Tuning a minibinder against a transcriptional regulator

The target is a transcriptional regulator, or possibly one domain of it: MTELLDERDAWLTTNCSIARAFDVIRHRSTLLLLREASFGTRRFDDFARRVGISEPAAAMRLKGLVAEGLLERRPYQEPGQRTRDEYVLTRKGRELLPVLSALRQWGDTWAADPTGPSIVTEHRDCGAPVRLRLRCEAGHDVQSDEVELRAGPGLVRAPGDGASAEQAALGDASA

The starting design is a 68-residue minibinder: NKENKSKEELERERKYEDMLDDYEDAEQFVEDLKNGTAKLPHKYSKESLKEFEKLLALLKKEVEEFKQ

The predicted pose of the binder on its target:
């Protein structure tokens, strides 16, 4: 397809969506806190205890998750109790839950105890096990070896000696 | 020698490595906020950075105390 897509060594790598997503996630503690939020955990001390990290570590990570827009902090007060903060998933945070599901699916196969997975996910209506799969926008199930890559508009040549990288792949409409 | 560590020693070493790993990432995060390379959906306030720095210092102290 495009010449640049075939030149793996020539790519400018700063526009990599996977690397950028990891820059937001940063650490496994972040994923474990998001997992707890998906289970309905909302209070700071429950987060720290259930993830098994110190309170300063939990405070750091929760504050970072709020700053990144994955959680929001909001006041919560039950009748007769003083106000305290809750941490609740945002839409941006909820969009990471399929990533957690993919990690769980892989881990259930390759890293689970012999007794099996600790969590089972089933479709609410039919009860069938839920698995993550690739689907194209036409609705086909797609295996990983059936995926073709095309250069997107963000694929550019890394700077070499001189200005030639600026001429690379601008306006290539693939992807 | 050190090759025949007890289960308790191995578990403590893993916990220390996890704490250190967490601290080192938190340190890099605070540095990225300070130098402006962190990508946030919202401009970061100076008061929030001070809070991150305070938490980082507490985390550093915990790591140092656990090592002892």
């Amino acid at each position: 397809m495009t010449e640049l897509l075939d030149e793996r060594d020539a790519w400018l790598t700063t526009n990599c969506s996977i690397a950028r997503a990891f820059d937001v996630i940063r650490h496994r503690s972040t994923l474990l806190l998001l997992r707890e939020a998906s289970f309905g955990t909302r209070r700071f001390d429950d987060f720290a205890r259930r993830v098994g990290i110190s309170e300063p570590a939990a405070a750091m990570r929760l504050k970072g998750l709020v700053a990144e827009g994955l959680l929001e902090r909001r006041p919560y007060q039950e009748p007769g109790q003083r106000t305290r903060d809750e941490y609740v998933l945002t839409r941006k945070g909820r969009e990471l839950l399929p990533v957690l599901s993919a990690l769980r699916q892989w881990g259930d196969t390759w890293a689970a105890d012999p007794t099996g997975p600790s969590i089972v996910t089933e479709h609410r209506d039919c009860g069938a096990p839920v698995r993550l799969r690739l689907r194209c926008e036409a609705g086909h199930d797609v295996q990983s070896d059936e995926v073709e890559l095309r250069a997107g508009p963000g694929l550019v040549r890394a700077p070499g000696d001189g200005a030639s990288a600026e001429q690379a792949a601008l306006g290539d409409a693939s992807a | 020698n050190k090759e025949n560590k007890s289960k308790e020693e191995l578990e403590r070493e893993r916990k220390y490595e996890d704490m250190l790993d967490d601290y080192e990432d938190a340190e890099q995060f605070v540095e990225d906020l300070k130098n402006g390379t962190a990508k946030l959906p919202h401009k970061y306030s100076k008061e929030s950075l001070k809070e991150f720095e305070k938490l980082l210092a507490l985390l550093k102290k915990e790591v140092e105390e656990f090592k002892q």

The site is mostly helical. Target Pro56, Ala57, Ala59 and Met60 form a nonpolar patch, bordered by a basic cluster of Arg26, His27, Arg28 and Arg61, while Lys63, Ala67 and Glu68 lie further along. The binder meets this surface with two helices and the loop between them.

All structures and binding effects here are computed rather than measured, so they may be mistaken. Each step makes substitutions in the parent sequence, meaning the best binder so far.

1. Is the Leu59Lys variant better, worse or the same as the parent sequence for binding the target? It is predicted to be worse. Binder Leu59, in the second helix, rests against target Ala57, and with lysine there no reliable bound arrangement emerges. A likely reason is that a charged group pays to shed its water and gets nothing back from an alanine. Leucine stays.

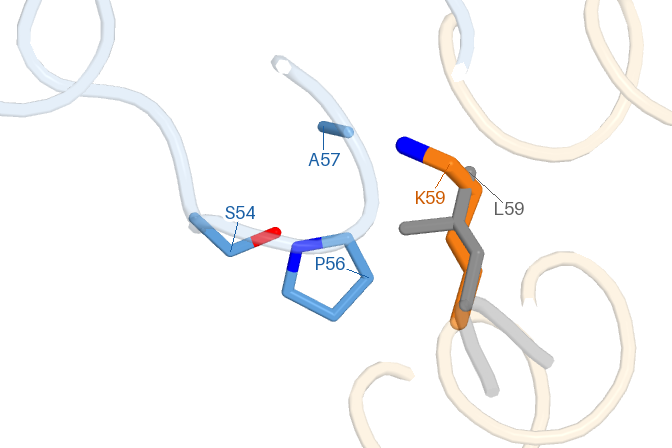
Leu59Lys is shown near target Ser54, Pro56 and Ala57, with the old side chain gray, the new one orange and target residues blue. Dashes in these pictures mark polar contacts in a single prediction; the discussion ignores those that don't recur across predictions.

2. Do Leu40Ile and Leu55Phe together improve complementarity at the interface? No, predicted binding worsens. In the parent sequence, loop residue Leu40 touches target Ala67 and Glu68, while Leu55 in the second helix covers target Ala59 and Met60. The variant cannot be placed with confidence. Either the altered branching or the bulky ring might spoil the fit, but this step cannot separate them, and both are dropped.

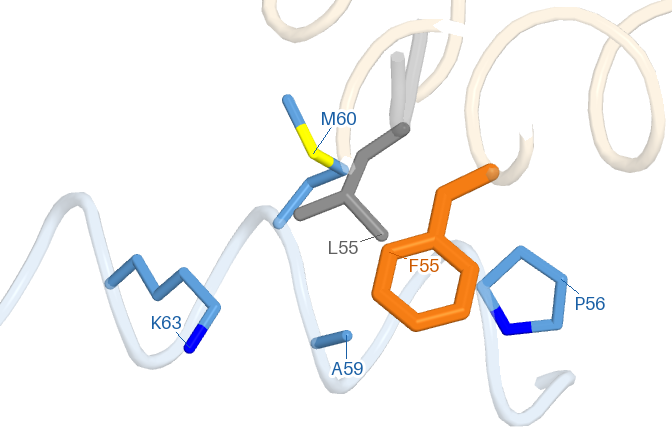
Leu55Phe is shown with target Pro56, Ala59, Met60 and Lys63.

3. Is the variant with Asp21Glu and His42Pro worth synthesizing if the goal is tighter binding? Probably not; predicted binding looks unchanged. Binder Asp21, in the first helix, hydrogen-bonds to target His27 and forms a salt bridge with target Arg28, whereas the longer glutamate only grazes His27. Binder loop position 42 makes no lasting contact either way. Losing the aspartate's bonds at no evident cost suggests that they contribute little. Neither substitution is kept.

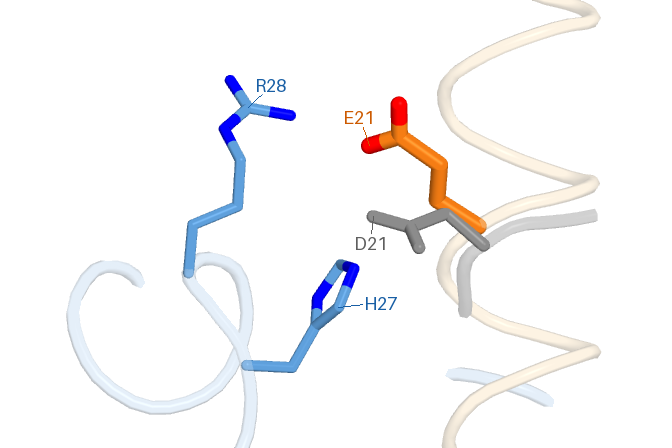
Asp21Glu is shown with target His27 and Arg28.

4. Is Leu55Tyr likely to be harmful to binding? Yes, it is predicted to be harmful. Replacing the leucine that lies on target Ala59 and Met60 leaves the binder without a dependable placement. This time position 55 changes alone, which strengthens the inference that a rigid aromatic ring fits poorly there. The parent sequence stands.

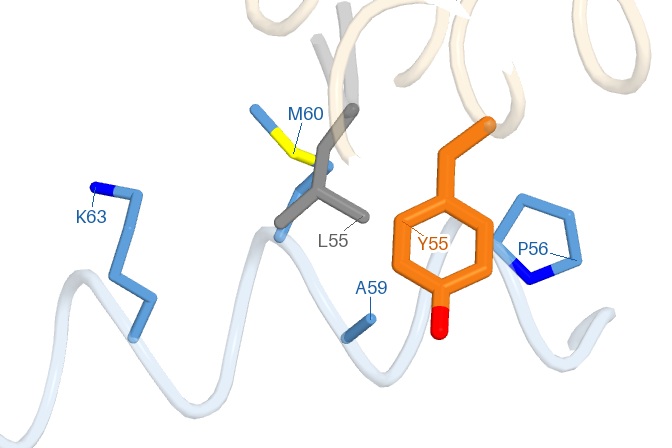
Leu55Tyr is shown with target Pro56, Ala59, Met60 and Lys63.

5. What happens to binding when the binder carries Phe52Tyr? It is expected to stay level. Binder Phe52, in the second helix, lies against target Met60, Lys63 and Gly64. Tyrosine keeps Met60 and Lys63, while the binder shifts and rearranges contacts along its first helix. The shared ring apparently does the useful work, and the hydroxyl adds no net benefit. Phenylalanine is retained.

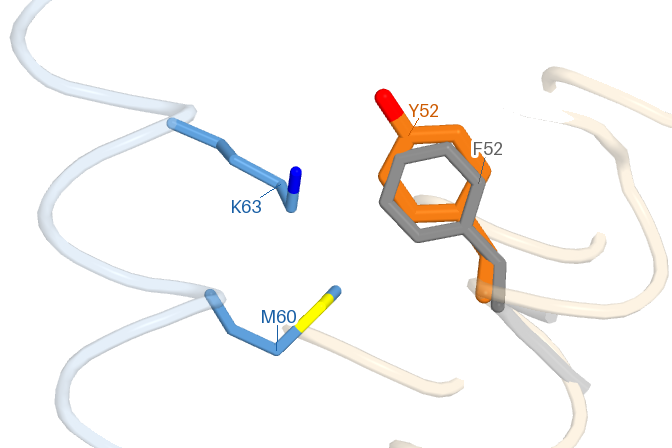
Phe52Tyr is shown with target Met60 and Lys63, with the old binder laid onto the new pose.

6. Does Ala26Glu make binding better, worse or the same compared with the parent sequence? Worse, according to the prediction. Binder Ala26, in the first helix, touches target Met60, and the glutamate variant finds no convincing way to sit on the target. Although target Arg61 is nearby, pressing a carboxylate against methionine probably costs more than any attraction repays. The substitution is discarded.

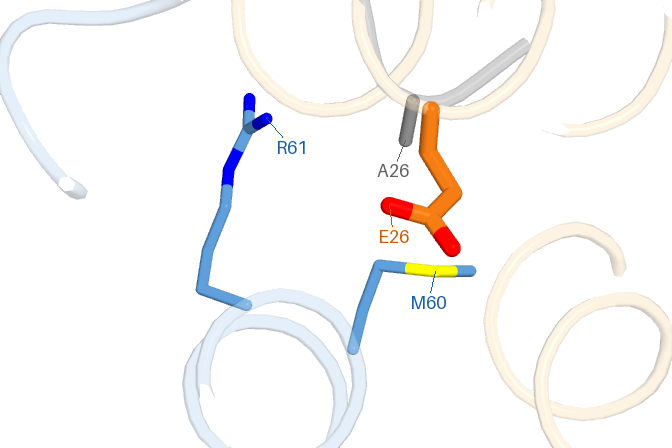
Ala26Glu is shown with target Met60 and Arg61, with the variant laid onto the earlier design's pose.

7. Does Leu56Phe improve complementarity with the target? No, modelled binding worsens. Binder Leu56, in the second helix, also contacts target Met60, and with phenylalanine the structure of the complex becomes uncertain. Both side chains are hydrophobic, so size or shape is the likelier problem. Leucine remains.

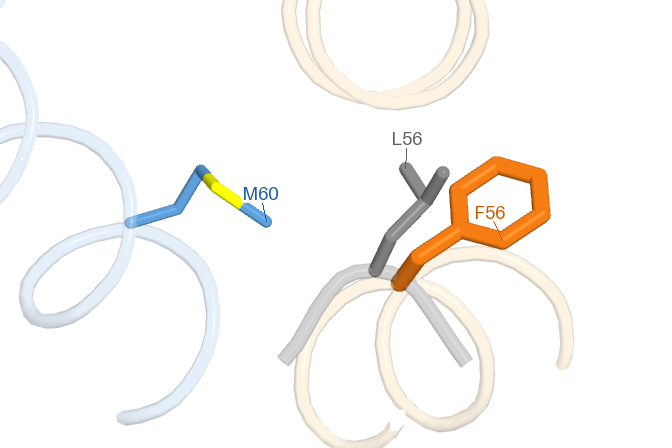
Leu56Phe is shown with target Met60.

8. Is the Phe29Trp variant worth synthesizing for tighter binding? Probably not; computed binding is about the same. Tryptophan in the binder's first helix leans on target Arg26 just as phenylalanine does, while binder Asp32 loses its salt bridge to that arginine. The larger ring seems to buy nothing overall and is not carried forward.

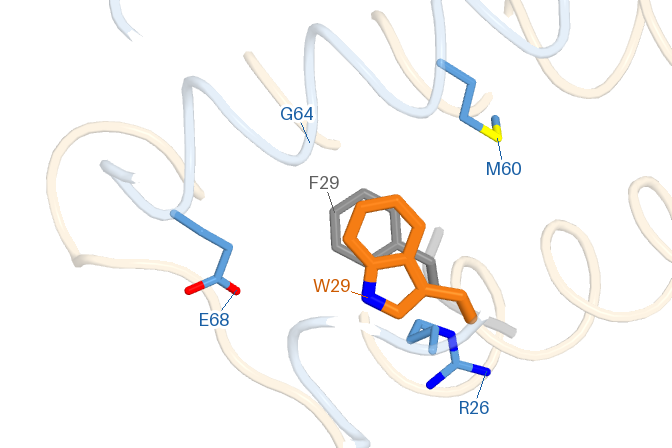
Phe29Trp is shown with target Arg26, Met60, Gly64 and Glu68.

9. Is Phe29Leu likely to harm binding? No, it is predicted to be beneficial. Leucine gives up the contact with target Arg26 and makes no steady replacement. The binder shifts, bringing its Asp22 against target Ala57 and its Arg14 against target Arg28, despite the arginines' like charges, while binder Asp22 and Asp25 lose some earlier contacts. Removing the ring may let the helix settle more comfortably, though the contacts alone do not explain the gain. Phe29Leu enters the parent sequence.

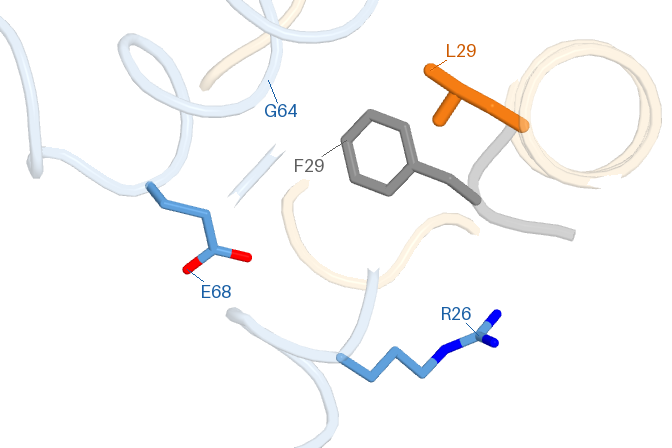
Phe29Leu is shown with target Arg26, Gly64 and Glu68.

10. What happens to binding when the binder carries Leu55Gln? It is predicted to deteriorate sharply. Binder Leu55 now nestles among target Pro56, Ala59, Met60 and Lys63, and the glutamine variant yields no trustworthy complex. A polar amide is presumably ill suited to this largely nonpolar spot. Taken with the aromatic variants, this suggests a need for a medium-sized aliphatic side chain, and leucine stays.

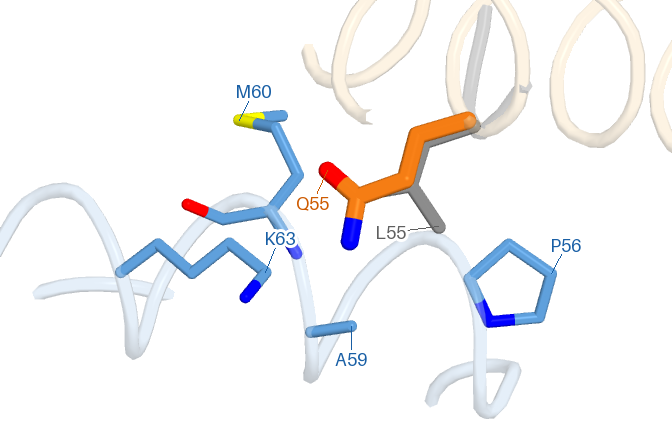
Leu55Gln is shown with target Pro56, Ala59, Met60 and Lys63, with the variant laid onto the earlier design's pose.

11. Is the Ser48Asp variant better, worse or the same as the parent sequence? Its predicted binding is better. Binder Ser48, in the second helix, has no stable contact with the target, but aspartate forms a salt bridge with target Lys63. Binder Asp21 also gains packing against target His27. The benefit plausibly comes from giving an idle position a complementary charge, and Ser48Asp is carried forward.

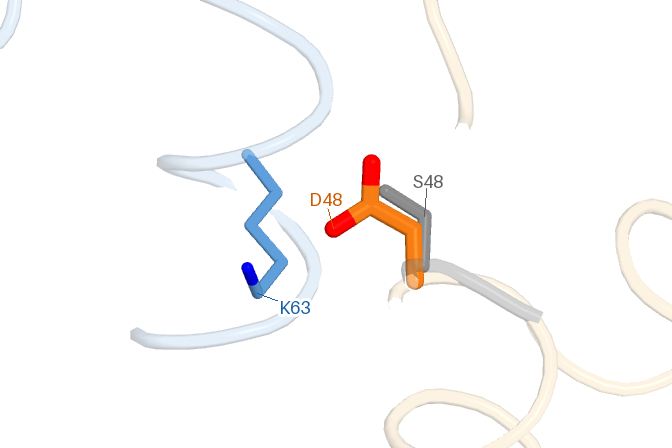
Ser48Asp is shown with target Lys63.

12. Does Tyr44Arg improve complementarity at the interface? No, binding is expected to worsen. Tyr44 in the binder's loop rests on target Ala67, whereas arginine finds no steady partner. Binder Lys43 also leaves Ala67, and binder Lys39 loses its salt bridge with target Glu68. The tyrosine may therefore help hold the whole loop against the target. It is retained.

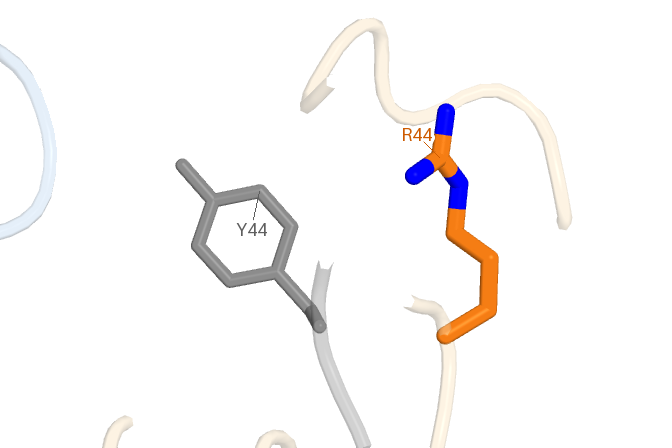
Tyr44Arg is shown with the old binder laid onto the new pose and no target residue close enough to be drawn.

13. Is the Asp22Leu variant worth synthesizing if the goal is tighter binding? No, it is predicted to bind far worse. Binder Asp22, in the first helix, hydrogen-bonds to target Ser29, touches target Met60 and forms a salt bridge with target Arg61. Leucine packs against target Ala57 and Met60 but can make neither polar bond, and some of the binder's loop contacts also lapse. Nonpolar packing seems a poor exchange for partnering the serine and arginine, so aspartate stays.

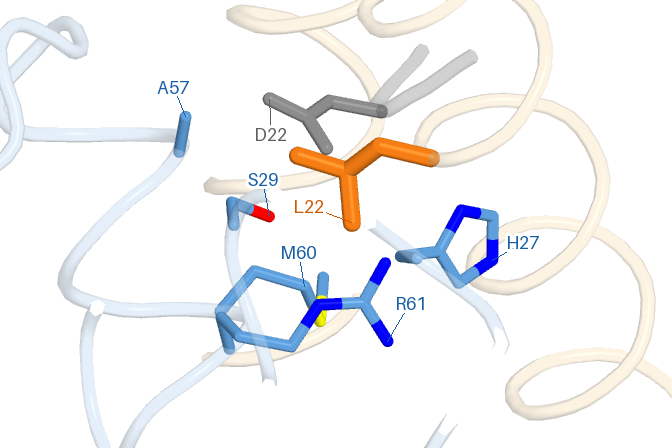
Asp22Leu is shown with target His27, Ser29, Ala57, Met60 and Arg61.

14. Are Ala26Phe and Leu40His together likely to be harmful to binding? No, a large benefit is predicted. Where binder Ala26 reaches only target Met60, phenylalanine spreads across target Ala57, Met60 and Arg61. In the binder's loop, His40 preserves leucine's packing against target Ala67 and Glu68 and adds a hydrogen bond to Glu68. The ring may fill spare room, which would point to charge rather than size as the trouble with Ala26Glu. Neither substitution is tested alone, so the credit cannot be divided. Both join the parent sequence.

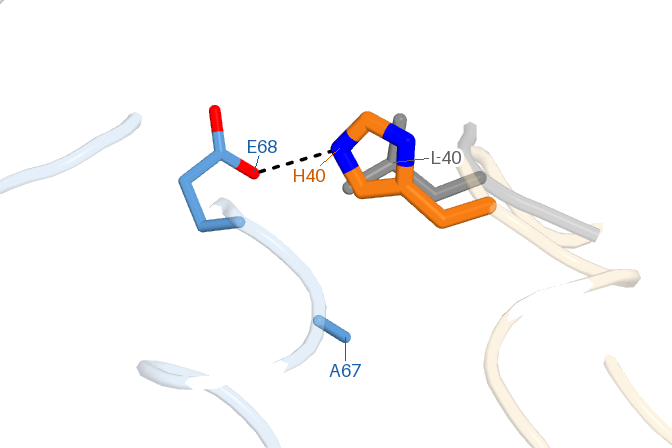
Leu40His is shown with target Ala67 and Glu68.

15. What happens to binding when the binder carries Asp21Trp and Leu58Phe? Predicted binding deteriorates greatly. Tryptophan replaces the hydrogen bond to target His27 with simple packing, while phenylalanine in the second helix touches target Pro56 as leucine does. Elsewhere, binder Phe26 loses target Ala57, and binder Lys39 and His40 lose their polar bonds to target Glu68, although binder Lys43 gains a salt bridge there. The added bulk may disturb the wider fit, but either substitution could be responsible. Neither is kept.

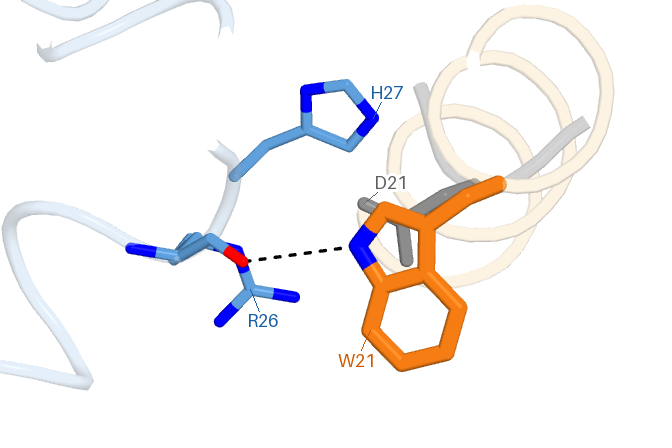
Asp21Trp is shown with target Arg26 and His27.

The best design carries Ala26Phe, Phe29Leu, Leu40His and Ser48Asp. Its interface is modelled with confidence, and it is predicted to bind far better than the starting design.

Its sequence is: NKENKSKEELERERKYEDMLDDYEDFEQLVEDLKNGTAKHPHKYSKEDLKEFEKLLALLKKEVEEFKQ

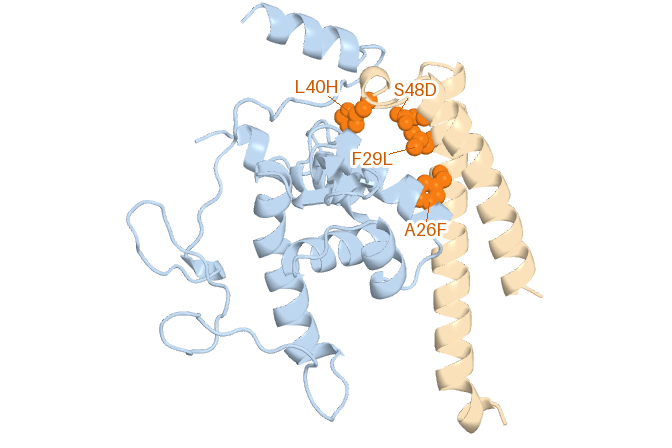
The whole final complex is shown with the target pale blue, the binder pale orange and the side chains that differ from the start as orange spheres.

Against this target, the predictions favor a closely fitted hydrophobic center. Binder Phe26, Phe52, Leu55, Leu58 and Leu59 cover the patch around target Pro56, Ala57 and Met60, with tyrosine also tolerated at binder position 52. Leucine is preferred to phenylalanine at binder positions 29 and 56, although neither makes a steady contact in the final complex.

Around that center, they favor matched polar partners. Binder Asp18, Asp22 and Asp25 meet the basic cluster, and binder Asp48 pairs with target Lys63. In the binder's loop, Tyr44 rests on target Ala67, while Lys39 and His40 engage target Glu68. The evidence for His40 and Phe26 applies only to the pair.

The predictions argue against putting charged or polar side chains on the nonpolar patch, as in Ala26Glu, Leu55Gln and Leu59Lys, and against aromatic rings at binder positions 55 and 56. They also disfavor enlarging binder positions 21 and 58 together, exchanging the loop's Tyr44 for arginine, or trading the polar bonds of binder Asp22 for hydrophobic contact.